The target was a protein annotated as a cAMP phosphodiesterase from Synechococcales, possibly just one domain of it. The site was mostly helical, with hydrophobic patches, charged side chains and some adjoining loops. All structures and binding effects here were computed, not measured, and may be mistaken.

Target sequence: MVPVVMARDATDSKSASNDDIFLYSGIGSSYVCNARAAGIEFPKAVGIAAATYVQVLNGRHGGQVASAGNEKLSNEQLFAGAEFQVITGALQYCPKDVPTDVKSRVEEAIKRTKQKASE

Starting nanobody: EVQLVESGGGLVQPGGSLRLSCTASGMDFFLAETGWYRQAPGNQRELAATITNNGGTTYADSVKGRFTISRDKNTVYLQMNSLKPEDTAVYYCHLEIFGLLSENPTYWGQGTQVTVSS

Backbone model:
């Protein structure tokens, strides 16, 4: 069980910084790689890593990410971002442990966002 | 709760310009496509323009060369030049978040009226 960080009193620096995001996504991706080496199914490993990441964002940062604005993000928004980051990190750190169909879905999503205007 | 906040609609003469804006929190935290659809009275809602986190854009044929979509952090802008009466519609901000292992959540704004008439 990941320790839940105590909620801070009403503070002005609640939002997760770029350094926080880099750390949390790195931890999540490393977890996925270790879980895969231990035989855990990829969707389960990602689900646990992303949910843990979301818990940290909510607990320490009130659901706020500085680079994404200062408003509280919904759990749906937080999970989507966390999932993307831990999967892309796993592709970088342990590409052999990422299923081929997941690699294809990531490549398709990235291509869609870069080449949507072309036929 | 995801909220899309639109602004910039109004009444202009043919040939005029308007700039729409839409604020969508979290755009840099997740992978997404956002932009505008429009709906004239009695018609189906149709794509006007979209933009993604990585700058990919799509335009409807009817607006190419006249509309320009751009993004600055969480705010997406639609610059509408050389407006025609045919551009009269309610313009809705739209957000689609790309989920890699799950469904893509989608969201709509409340709409802003654009009226082009003399």
């Amino acid at each position: 069980m990941v320790p839940v960080v105590m909620a801070r009193d009403a503070t002005d620096s609640k939002s997760a910084s770029n350094d926080d995001i880099f750390l949390y996504s790195g931890i999540g991706s490393s977890y996925v790689c270790n879980a895969r080496a231990a035989g855990i199914e990829f969707p389960k490993a990602v689900g646990i890593a992303a949910a843990t990441y979301v818990q940290v964002l909510n607990g320490r940062h009130g659901g706020q990410v500085a680079s994404a604005g200062n408003e509280k993000l919904s759990n749906e928004q937080l999970f989507a971002g966390a999932e993307f980051q831990v999967i892309t990190g796993a592709l970088q750190y342990c590409p052999k442990d990422v299923p081929t169909d997941v690699k294809s879905r990531v490549e398709e999503a990235i291509k869609r966002t870069k080449q949507k205007a072309s036929e | 709760e995801v909220q899309l906040v639109e602004s910039g609609g109004g009444l202009v003469q043919p040939g005029g310009s308007l700039r729409l804006s839409c604020t969508a929190s979290g755009m840099d935290f997740f992978l997404a496509e956002t932009g505008w659809y429009r709906q004239a009275p009695g018609n189906q809602r149709e794509l006007a323009a979209t933009i993604t986190n990585n700058g990919g854009t799509t335009y409807a044929d009817s607006v190419k060369g006249r509309f320009t979509i751009s993004r600055d952090k969480n705010t997406v802008y639609l610059q509408m030049n050389s407006l025609k009466p045919e551009d009269t519609a309610v313009y809705y901000c739209h957000l689609e978040i790309f989920g890699l292992l799950s469904e893509n959540p989608t969201y709509w704004g409340q709409g802003t009226q654009v009226t082009v008439s003399s």

Numbering runs sequentially along each chain, without an antibody scheme. Each mutant was built on and compared with the best design so far, called the template.

## Mutant 1

Changing the binder's Gly55 to Ser and Phe98 to Arg gave a mutant predicted to bind much worse. It had no reliable pose. Gly55, in CDR2, had made no steady contact, while Phe98, in CDR3, had rested against the target's Arg112 and Thr113. A positive charge beside Arg112 may have been repelled, though neither change was tested alone.

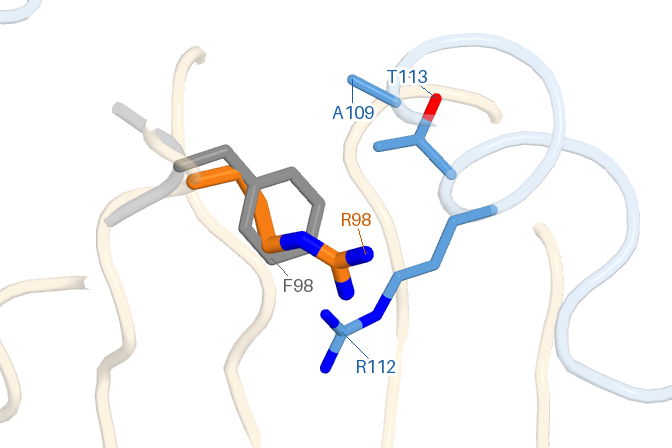
Binder Phe98 to Arg, laid onto the template's pose near target Ala109, Arg112 and Thr113, with the old side chain gray, the new one orange and target residues blue. Only one of the repeated predictions is pictured each time, with dashes for its possible hydrogen bonds; the text counts only contacts that most of the models share.

## Mutant 2

With Asn104 to Gln and Pro105 to Tyr, both in CDR3, the nanobody was predicted to bind far worse. Asn104 had only grazed the target's Arg112, and Pro105 had leaned on its Glu76. The mutant could not be placed confidently. Proline restricts the backbone, so its loss may have loosened the loop.

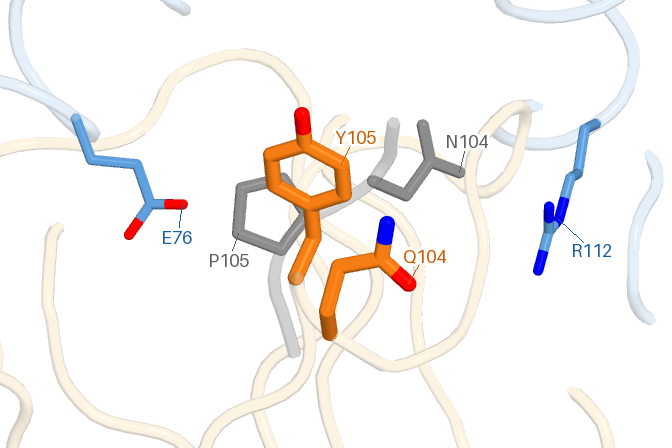
Binder Pro105 to Tyr and Asn104 to Gln, laid onto the template's pose near target Glu76 and Arg112.

## Mutant 3

Glu96 to Tyr and Phe98 to Gln, in CDR3, were together predicted to bind worse. Both original residues had engaged the target's Arg112, one by a salt bridge and the other by packing. The pose became uncertain, but giving up a complementary charge and a nonpolar surface at once was a plausible cost.

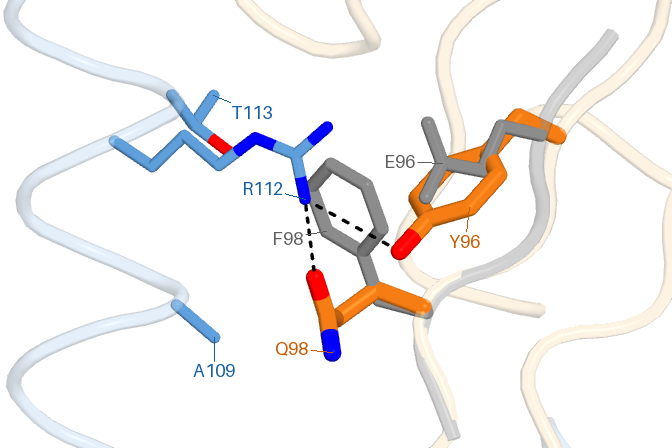
Binder Phe98 to Gln and Glu96 to Tyr, with target Ala109, Arg112 and Thr113.

## Mutant 4

A mutant carrying Phe29 to Tyr and Tyr107 to Leu was predicted to bind worse. Phe29, in CDR1, had nestled among the target's Tyr53, Leu57, Val65, Leu73, Leu78 and Gly81, a largely greasy pocket where a hydroxyl might fit poorly. In CDR3, leucine could not reproduce Tyr107's hydrogen bond to target Glu76. No dependable pose emerged to show which mattered.

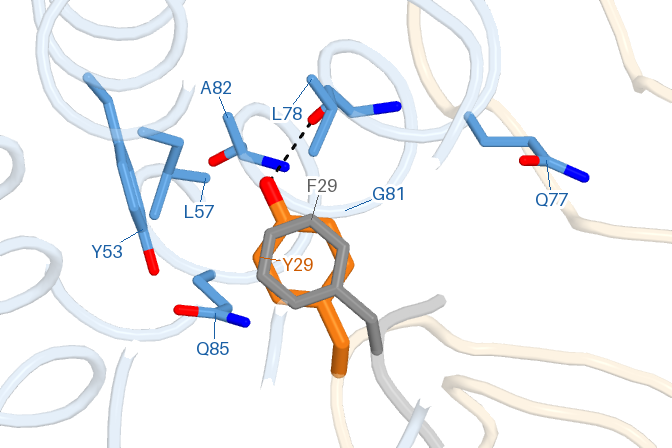
Binder Phe29 to Tyr, with target Tyr53, Leu57, Leu78, Gly81 and Gln85.

## Mutant 5

Thr52 to Asn, Gly56 to Ala and Tyr107 to Asn left the nanobody predicted to bind much worse. Thr52, in CDR2, had packed against the target's Thr113 and hydrogen-bonded to its backbone, with the binder's Gly56 skimming the surface nearby. Those contacts and Tyr107's bond to target Glu76 were all at risk, but the model was too uncertain to assign blame.

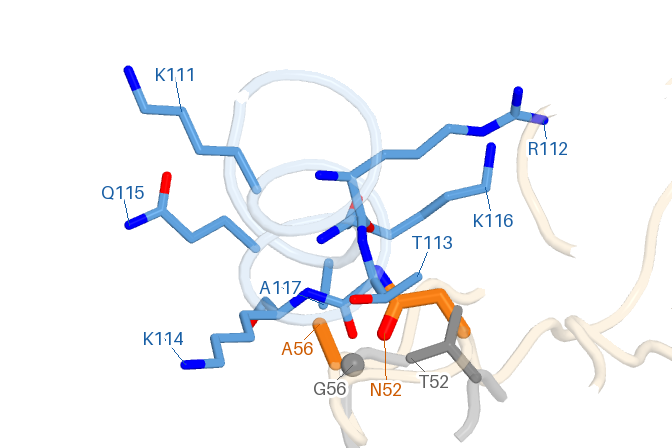
Binder Thr52 to Asn and Gly56 to Ala, laid onto the template's pose beside target Lys111 through Ala117.

## Mutant 6

With Ala32 to Ser and Gly99 to Arg, the mutant was predicted to bind much better. Position 32, in CDR1, made no steady contact either way. Gly99, in CDR3, had hardly reached the target's Glu83, whereas the arginine formed salt bridges with Glu76 and Glu83, lay across Phe79 and Ala80, and made a backbone hydrogen bond to Arg105.

A long, positive side chain suited this nonpolar strip between two acids, making it the likelier contributor, although it was not isolated. The predicted gain came despite the binder's Ser25 losing a hydrogen bond to target Glu71, and Phe29 losing contact with target Tyr53 and Gln85. Both changes entered the template.

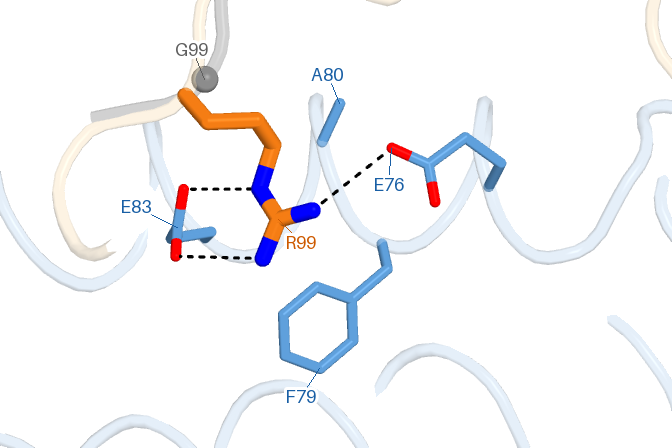
Binder Gly99 to Arg, with target Glu76, Phe79, Ala80 and Glu83.

## Mutant 7

The combination of Thr52 to Ser, Phe98 to Tyr and Leu100 to Glu was predicted to bind far worse. No trustworthy pose was found. The first two changes were conservative ones near the target's Thr113. Leu100, in CDR3, had sat against the target's Phe84, Ile87, Arg105 and Val106, so a carboxylate on that mostly hydrophobic patch, close to Glu83, was the main suspect.

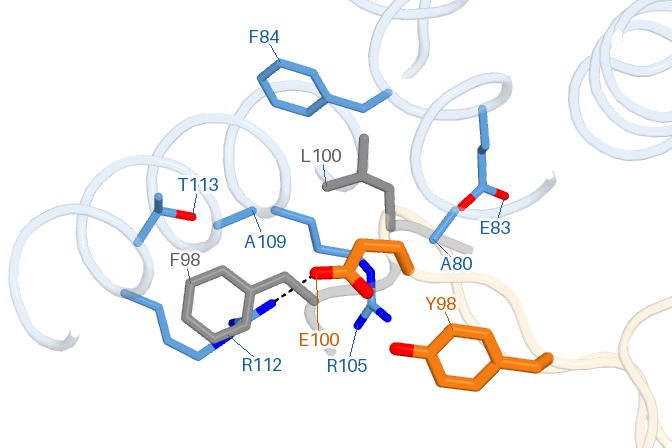
Binder Leu100 to Glu and Phe98 to Tyr, with target Glu83, Phe84, Arg105, Arg112 and Thr113.

## Mutant 8

Phe98 to Ile with Asn104 to Ser was predicted to bind about the same. Isoleucine kept the packing on the target's Arg112 but gave up Ala109 and Thr113. Serine lost the hydrogen bond that Asn104 now made to target Arg105, while the binder's Leu100 gained a backbone bond to that residue. The aromatic ring seemed dispensable, but the template stayed as it was.

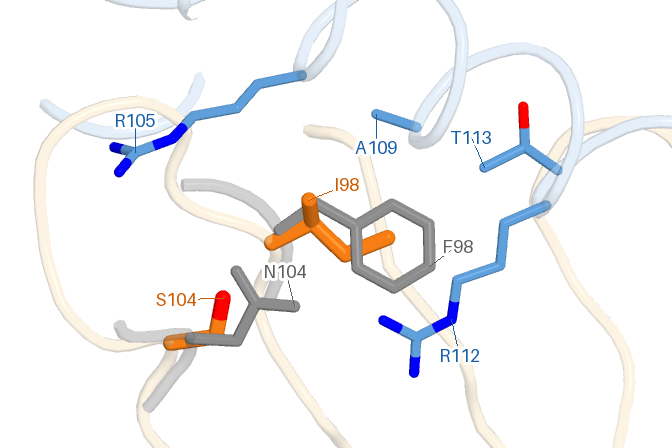
Binder Phe98 to Ile and Asn104 to Ser, with target Arg105, Ala109, Arg112 and Thr113.

## Mutant 9

Pairing Phe29 to Tyr with Ile97 to Val gave a nanobody predicted to bind worse. Tyrosine still met the target's Val65, Leu73, Leu78 and Gly81, but no longer Leu57. Position 97, in CDR3, touched the target only lightly before and after. As in mutant 4, the pocket may have disfavored the hydroxyl.

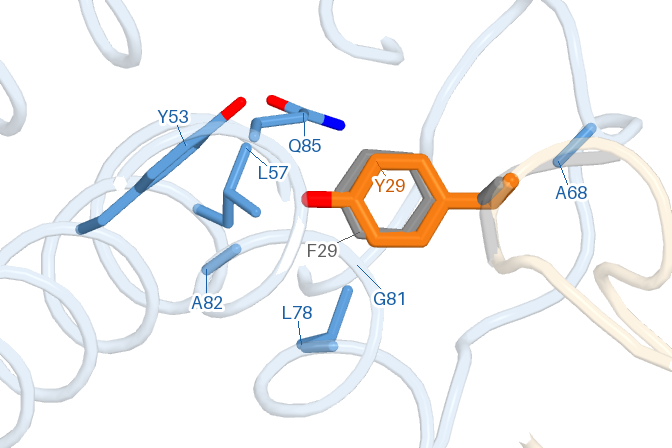
Binder Phe29 to Tyr, with target Tyr53, Leu57, Leu78 and Gly81.

## Mutant 10

After Phe29 to Leu, Pro105 to Asp and Tyr107 to Val, the design was predicted to bind much worse. Its placement was unreliable. Leucine may have underfilled the hydrophobic pocket, and aspartate put a negative charge where proline had rested on the target's Glu76. Tyr107 had only brushed that glutamate in this template.

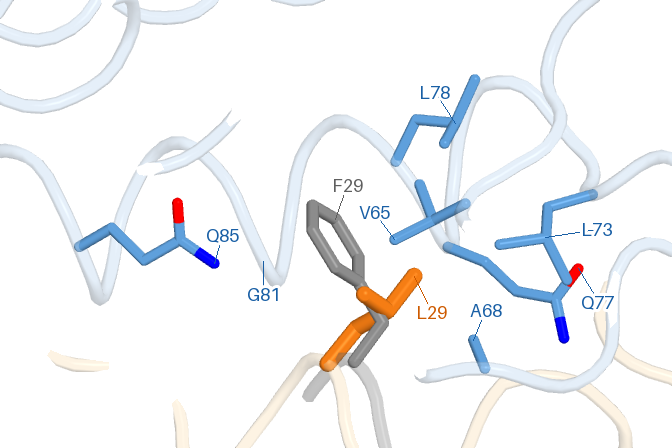
Binder Phe29 to Leu, with target Val65, Leu73, Leu78 and Gly81.

## Mutant 11

Two CDR1 changes, Phe30 to Leu and Leu31 to Ile, were predicted to make the nanobody bind worse. Leu30 preserved the contacts with the target's Gln77 and Ala80, while Ile31 kept Phe84 but lost Thr113. The binder's Thr52 also lost its hydrogen bond to Thr113, and Phe98 its packing there. Shape, as well as hydrophobicity, appeared to matter.

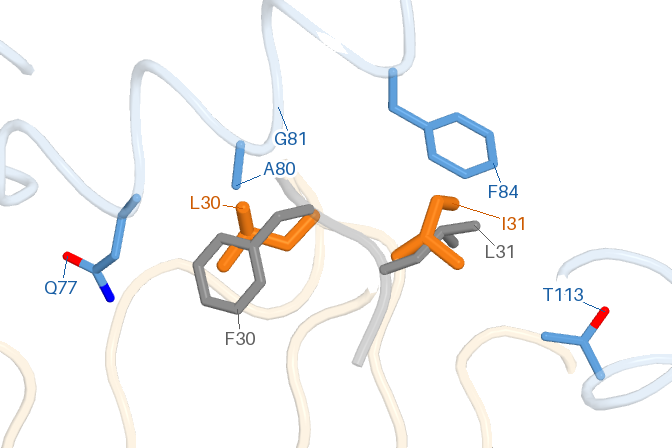
Binder Phe30 to Leu and Leu31 to Ile, with target Gln77, Ala80, Phe84 and Thr113.

## Mutant 12

This mutant had Phe29 to Leu, Thr52 to Ser and Tyr107 to Thr, and was predicted to bind far worse. Ser52 retained threonine's contacts with the target's Thr113, and position 107 lost only a faint touch. Leu29, however, left the pocket and merely grazed target Ala68, which pointed to the missing ring as the probable cause.

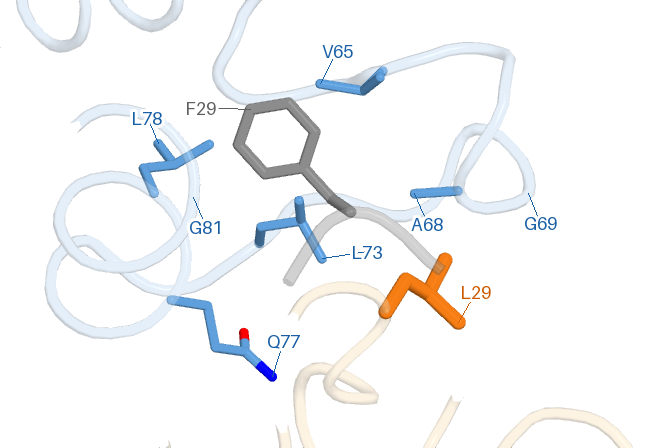
Binder Phe29 to Leu, with target Val65, Ala68, Leu73, Leu78 and Gly81.

## Mutant 13

Glu33 to Ile together with Arg99 to Ala was predicted to bind much worse. In CDR1, Ile33 packed on the target's Arg112 where glutamate had formed a salt bridge. Ala99 kept the backbone bond to target Arg105 but lost the bridges to Glu76 and Glu83 and the packing on Phe79 and Ala80. A few contacts gained elsewhere apparently could not replace those charge pairs.

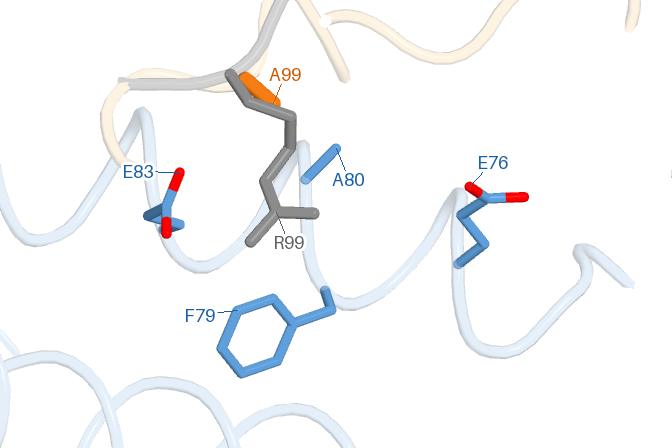
Binder Arg99 to Ala, with target Glu76, Phe79, Ala80 and Glu83.

## Mutant 14

With Phe29 to Leu, Phe30 to Leu and Glu33 to Val, the nanobody was predicted to bind far worse. It adopted a different pose. Leu29 had no steady contact, Leu30 moved to the target's Ser67, and Val33 traded the salt bridge for packing around target Phe84 and Arg112. CDR1 may have lost too many anchors to hold its place.

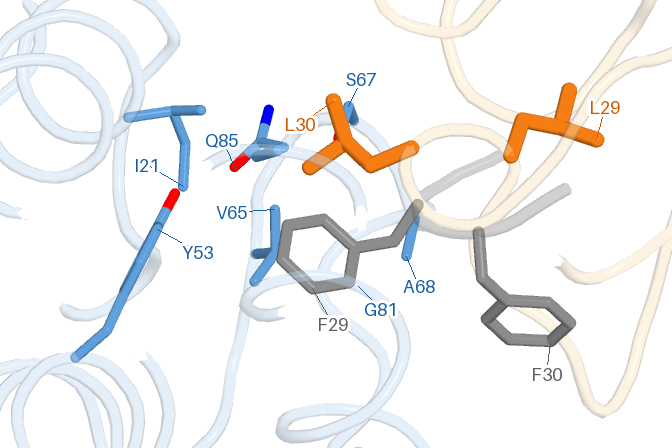
Binder Phe29 to Leu and Phe30 to Leu, with target Tyr53, Val65, Ser67 and Gly81.

## Mutant 15

Asp28 to Ile and Leu101 to His produced a mutant predicted to bind much worse. Asp28, in CDR1, had been peripheral, but Leu101, in CDR3, had tucked against the target's Phe42, Pro43, Val46, Ile87 and Val102. Polar histidine probably suited that oily cluster poorly, though no convincing pose was available to check.

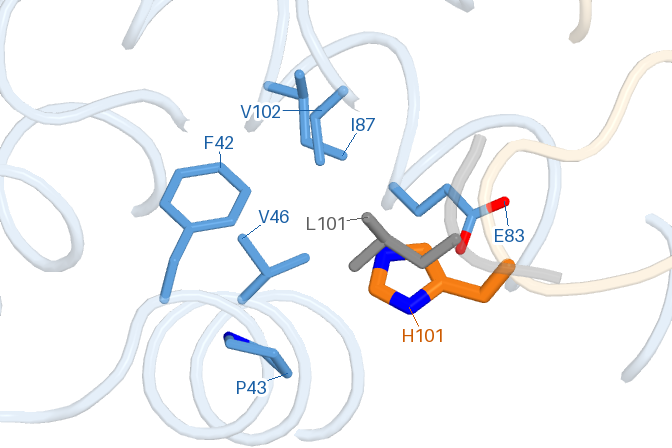
Binder Leu101 to His, with target Phe42, Pro43, Val46, Ile87 and Val102.

## Mutant 16

A design with Gly56 to Asp and Leu100 to Phe was predicted to bind far worse. Asp56 packed on the target's Lys114, and Phe100 kept leucine's partners while adding packing on Glu83 and Ala109. Elsewhere, contacts were reshuffled, with the binder's Val2 and Ser25 losing target Gln77. The larger ring may have nudged the nanobody aside, but the contacts did not explain so large a drop.

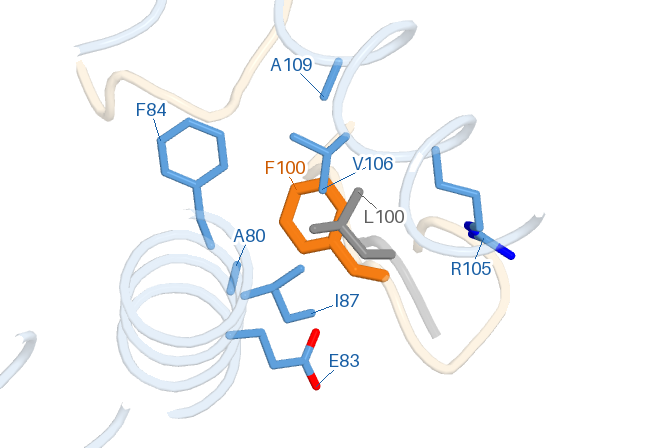
Binder Leu100 to Phe, with target Glu83, Phe84, Ile87, Val106 and Ala109.

## Mutant 17

Asn54 to Gly and Tyr107 to Arg gave a mutant predicted to bind better. In CDR2, Asn54's hydrogen bond to the target's Thr113 became a backbone-to-backbone bond, perhaps eased by glycine's flexibility. Arg107 turned a marginal contact with target Glu76 into a salt bridge, and the binder's Ile97 and Arg99 added packing on Glu76 and Glu83, respectively. Either change could have helped, and both joined the template.

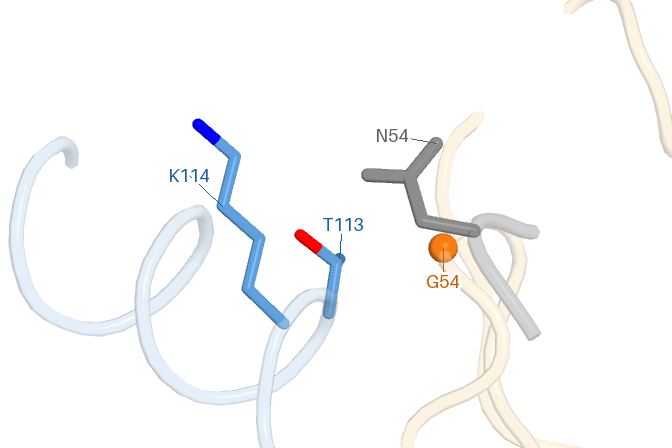
Binder Asn54 to Gly, with target Thr113 and Lys114.

## Mutant 18

With Phe98 to Ile and Thr106 to Asp, the nanobody was predicted to bind no differently. Isoleucine again kept only the target's Arg112, and position 106, in CDR3, had no steady contact as either residue. Neither change was kept.

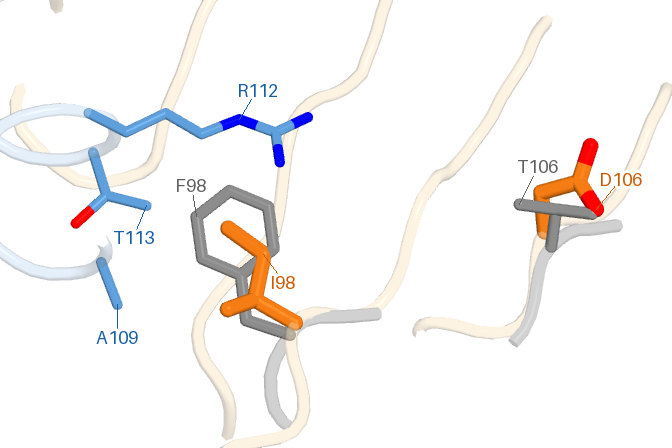
Binder Phe98 to Ile and Thr106 to Asp, with target Ala109, Arg112 and Thr113.

## Mutant 19

Thr34 to Ile, Phe98 to Ile and Glu103 to Asp were together predicted to bind better. Ile98 packed on the target's Arg112 alone, while Ile34 in CDR1 and Asp103 in CDR3 made no steady contact. Elsewhere, the binder's Ser25 gained a hydrogen bond to target Gln77, Asp28 met Ala68, and Leu101 packed on Glu83.

Since Ile98 had twice appeared in mutants with no net effect, the other changes may have helped by adjusting the loops, but the contacts could not settle this. All three were kept.

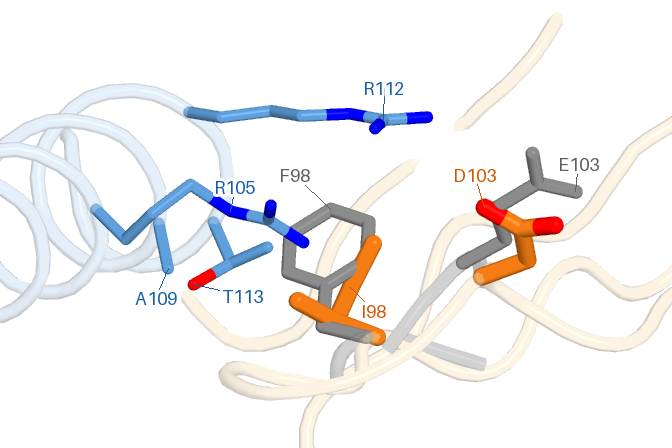
Binder Phe98 to Ile and Glu103 to Asp, with target Arg105, Ala109, Arg112 and Thr113.

## What the predictions favored

Mutant 19 was the best overall, with a confidently modelled interface, and was predicted to bind much better than the start. It carried Ala32 to Ser, Thr34 to Ile, Asn54 to Gly, Phe98 to Ile, Gly99 to Arg, Glu103 to Asp and Tyr107 to Arg.

Final nanobody: EVQLVESGGGLVQPGGSLRLSCTASGMDFFLSEIGWYRQAPGNQRELAATITNGGGTTYADSVKGRFTISRDKNTVYLQMNSLKPEDTAVYYCHLEIIRLLSDNPTRWGQGTQVTVSS

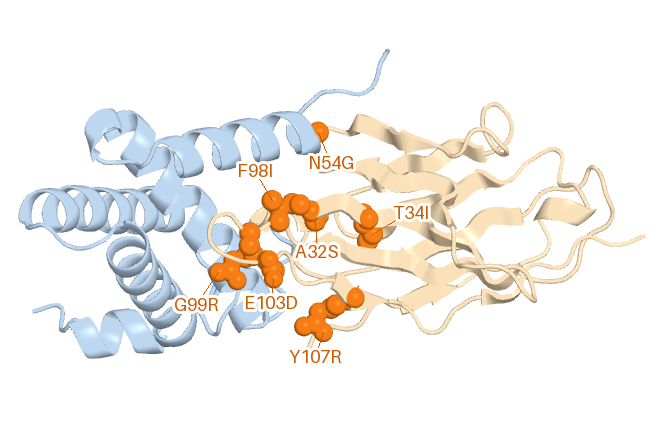
The final complex, with the target pale blue, the binder pale orange and side chains differing from the start as orange spheres.

The predictions favored hydrophobic anchors of the appropriate shape: the binder's Phe29 in the pocket around target Leu57 and Leu78, Leu100 against Phe84 and Ile87, and Leu101 against Phe42 and Val46. The binder's Phe30 and Leu31 supported these, and position 98 accepted either Phe or Ile.

Around those anchors, they favored complementary charges. In the final model, the binder's Arg99 paired with target Glu83, Arg107 with Glu76, and Glu33 and Glu96 with Arg112. CDR2's Thr52 and Gly54 added hydrogen bonds to the target's backbone at Thr113.

Every mutant combined changes, so the cautions remained inferences. The predictions argued against resizing the anchors, putting polar groups into their pockets, removing the salt bridges or Pro105, and placing like charges beside the target's Arg112, Glu76 or Glu83.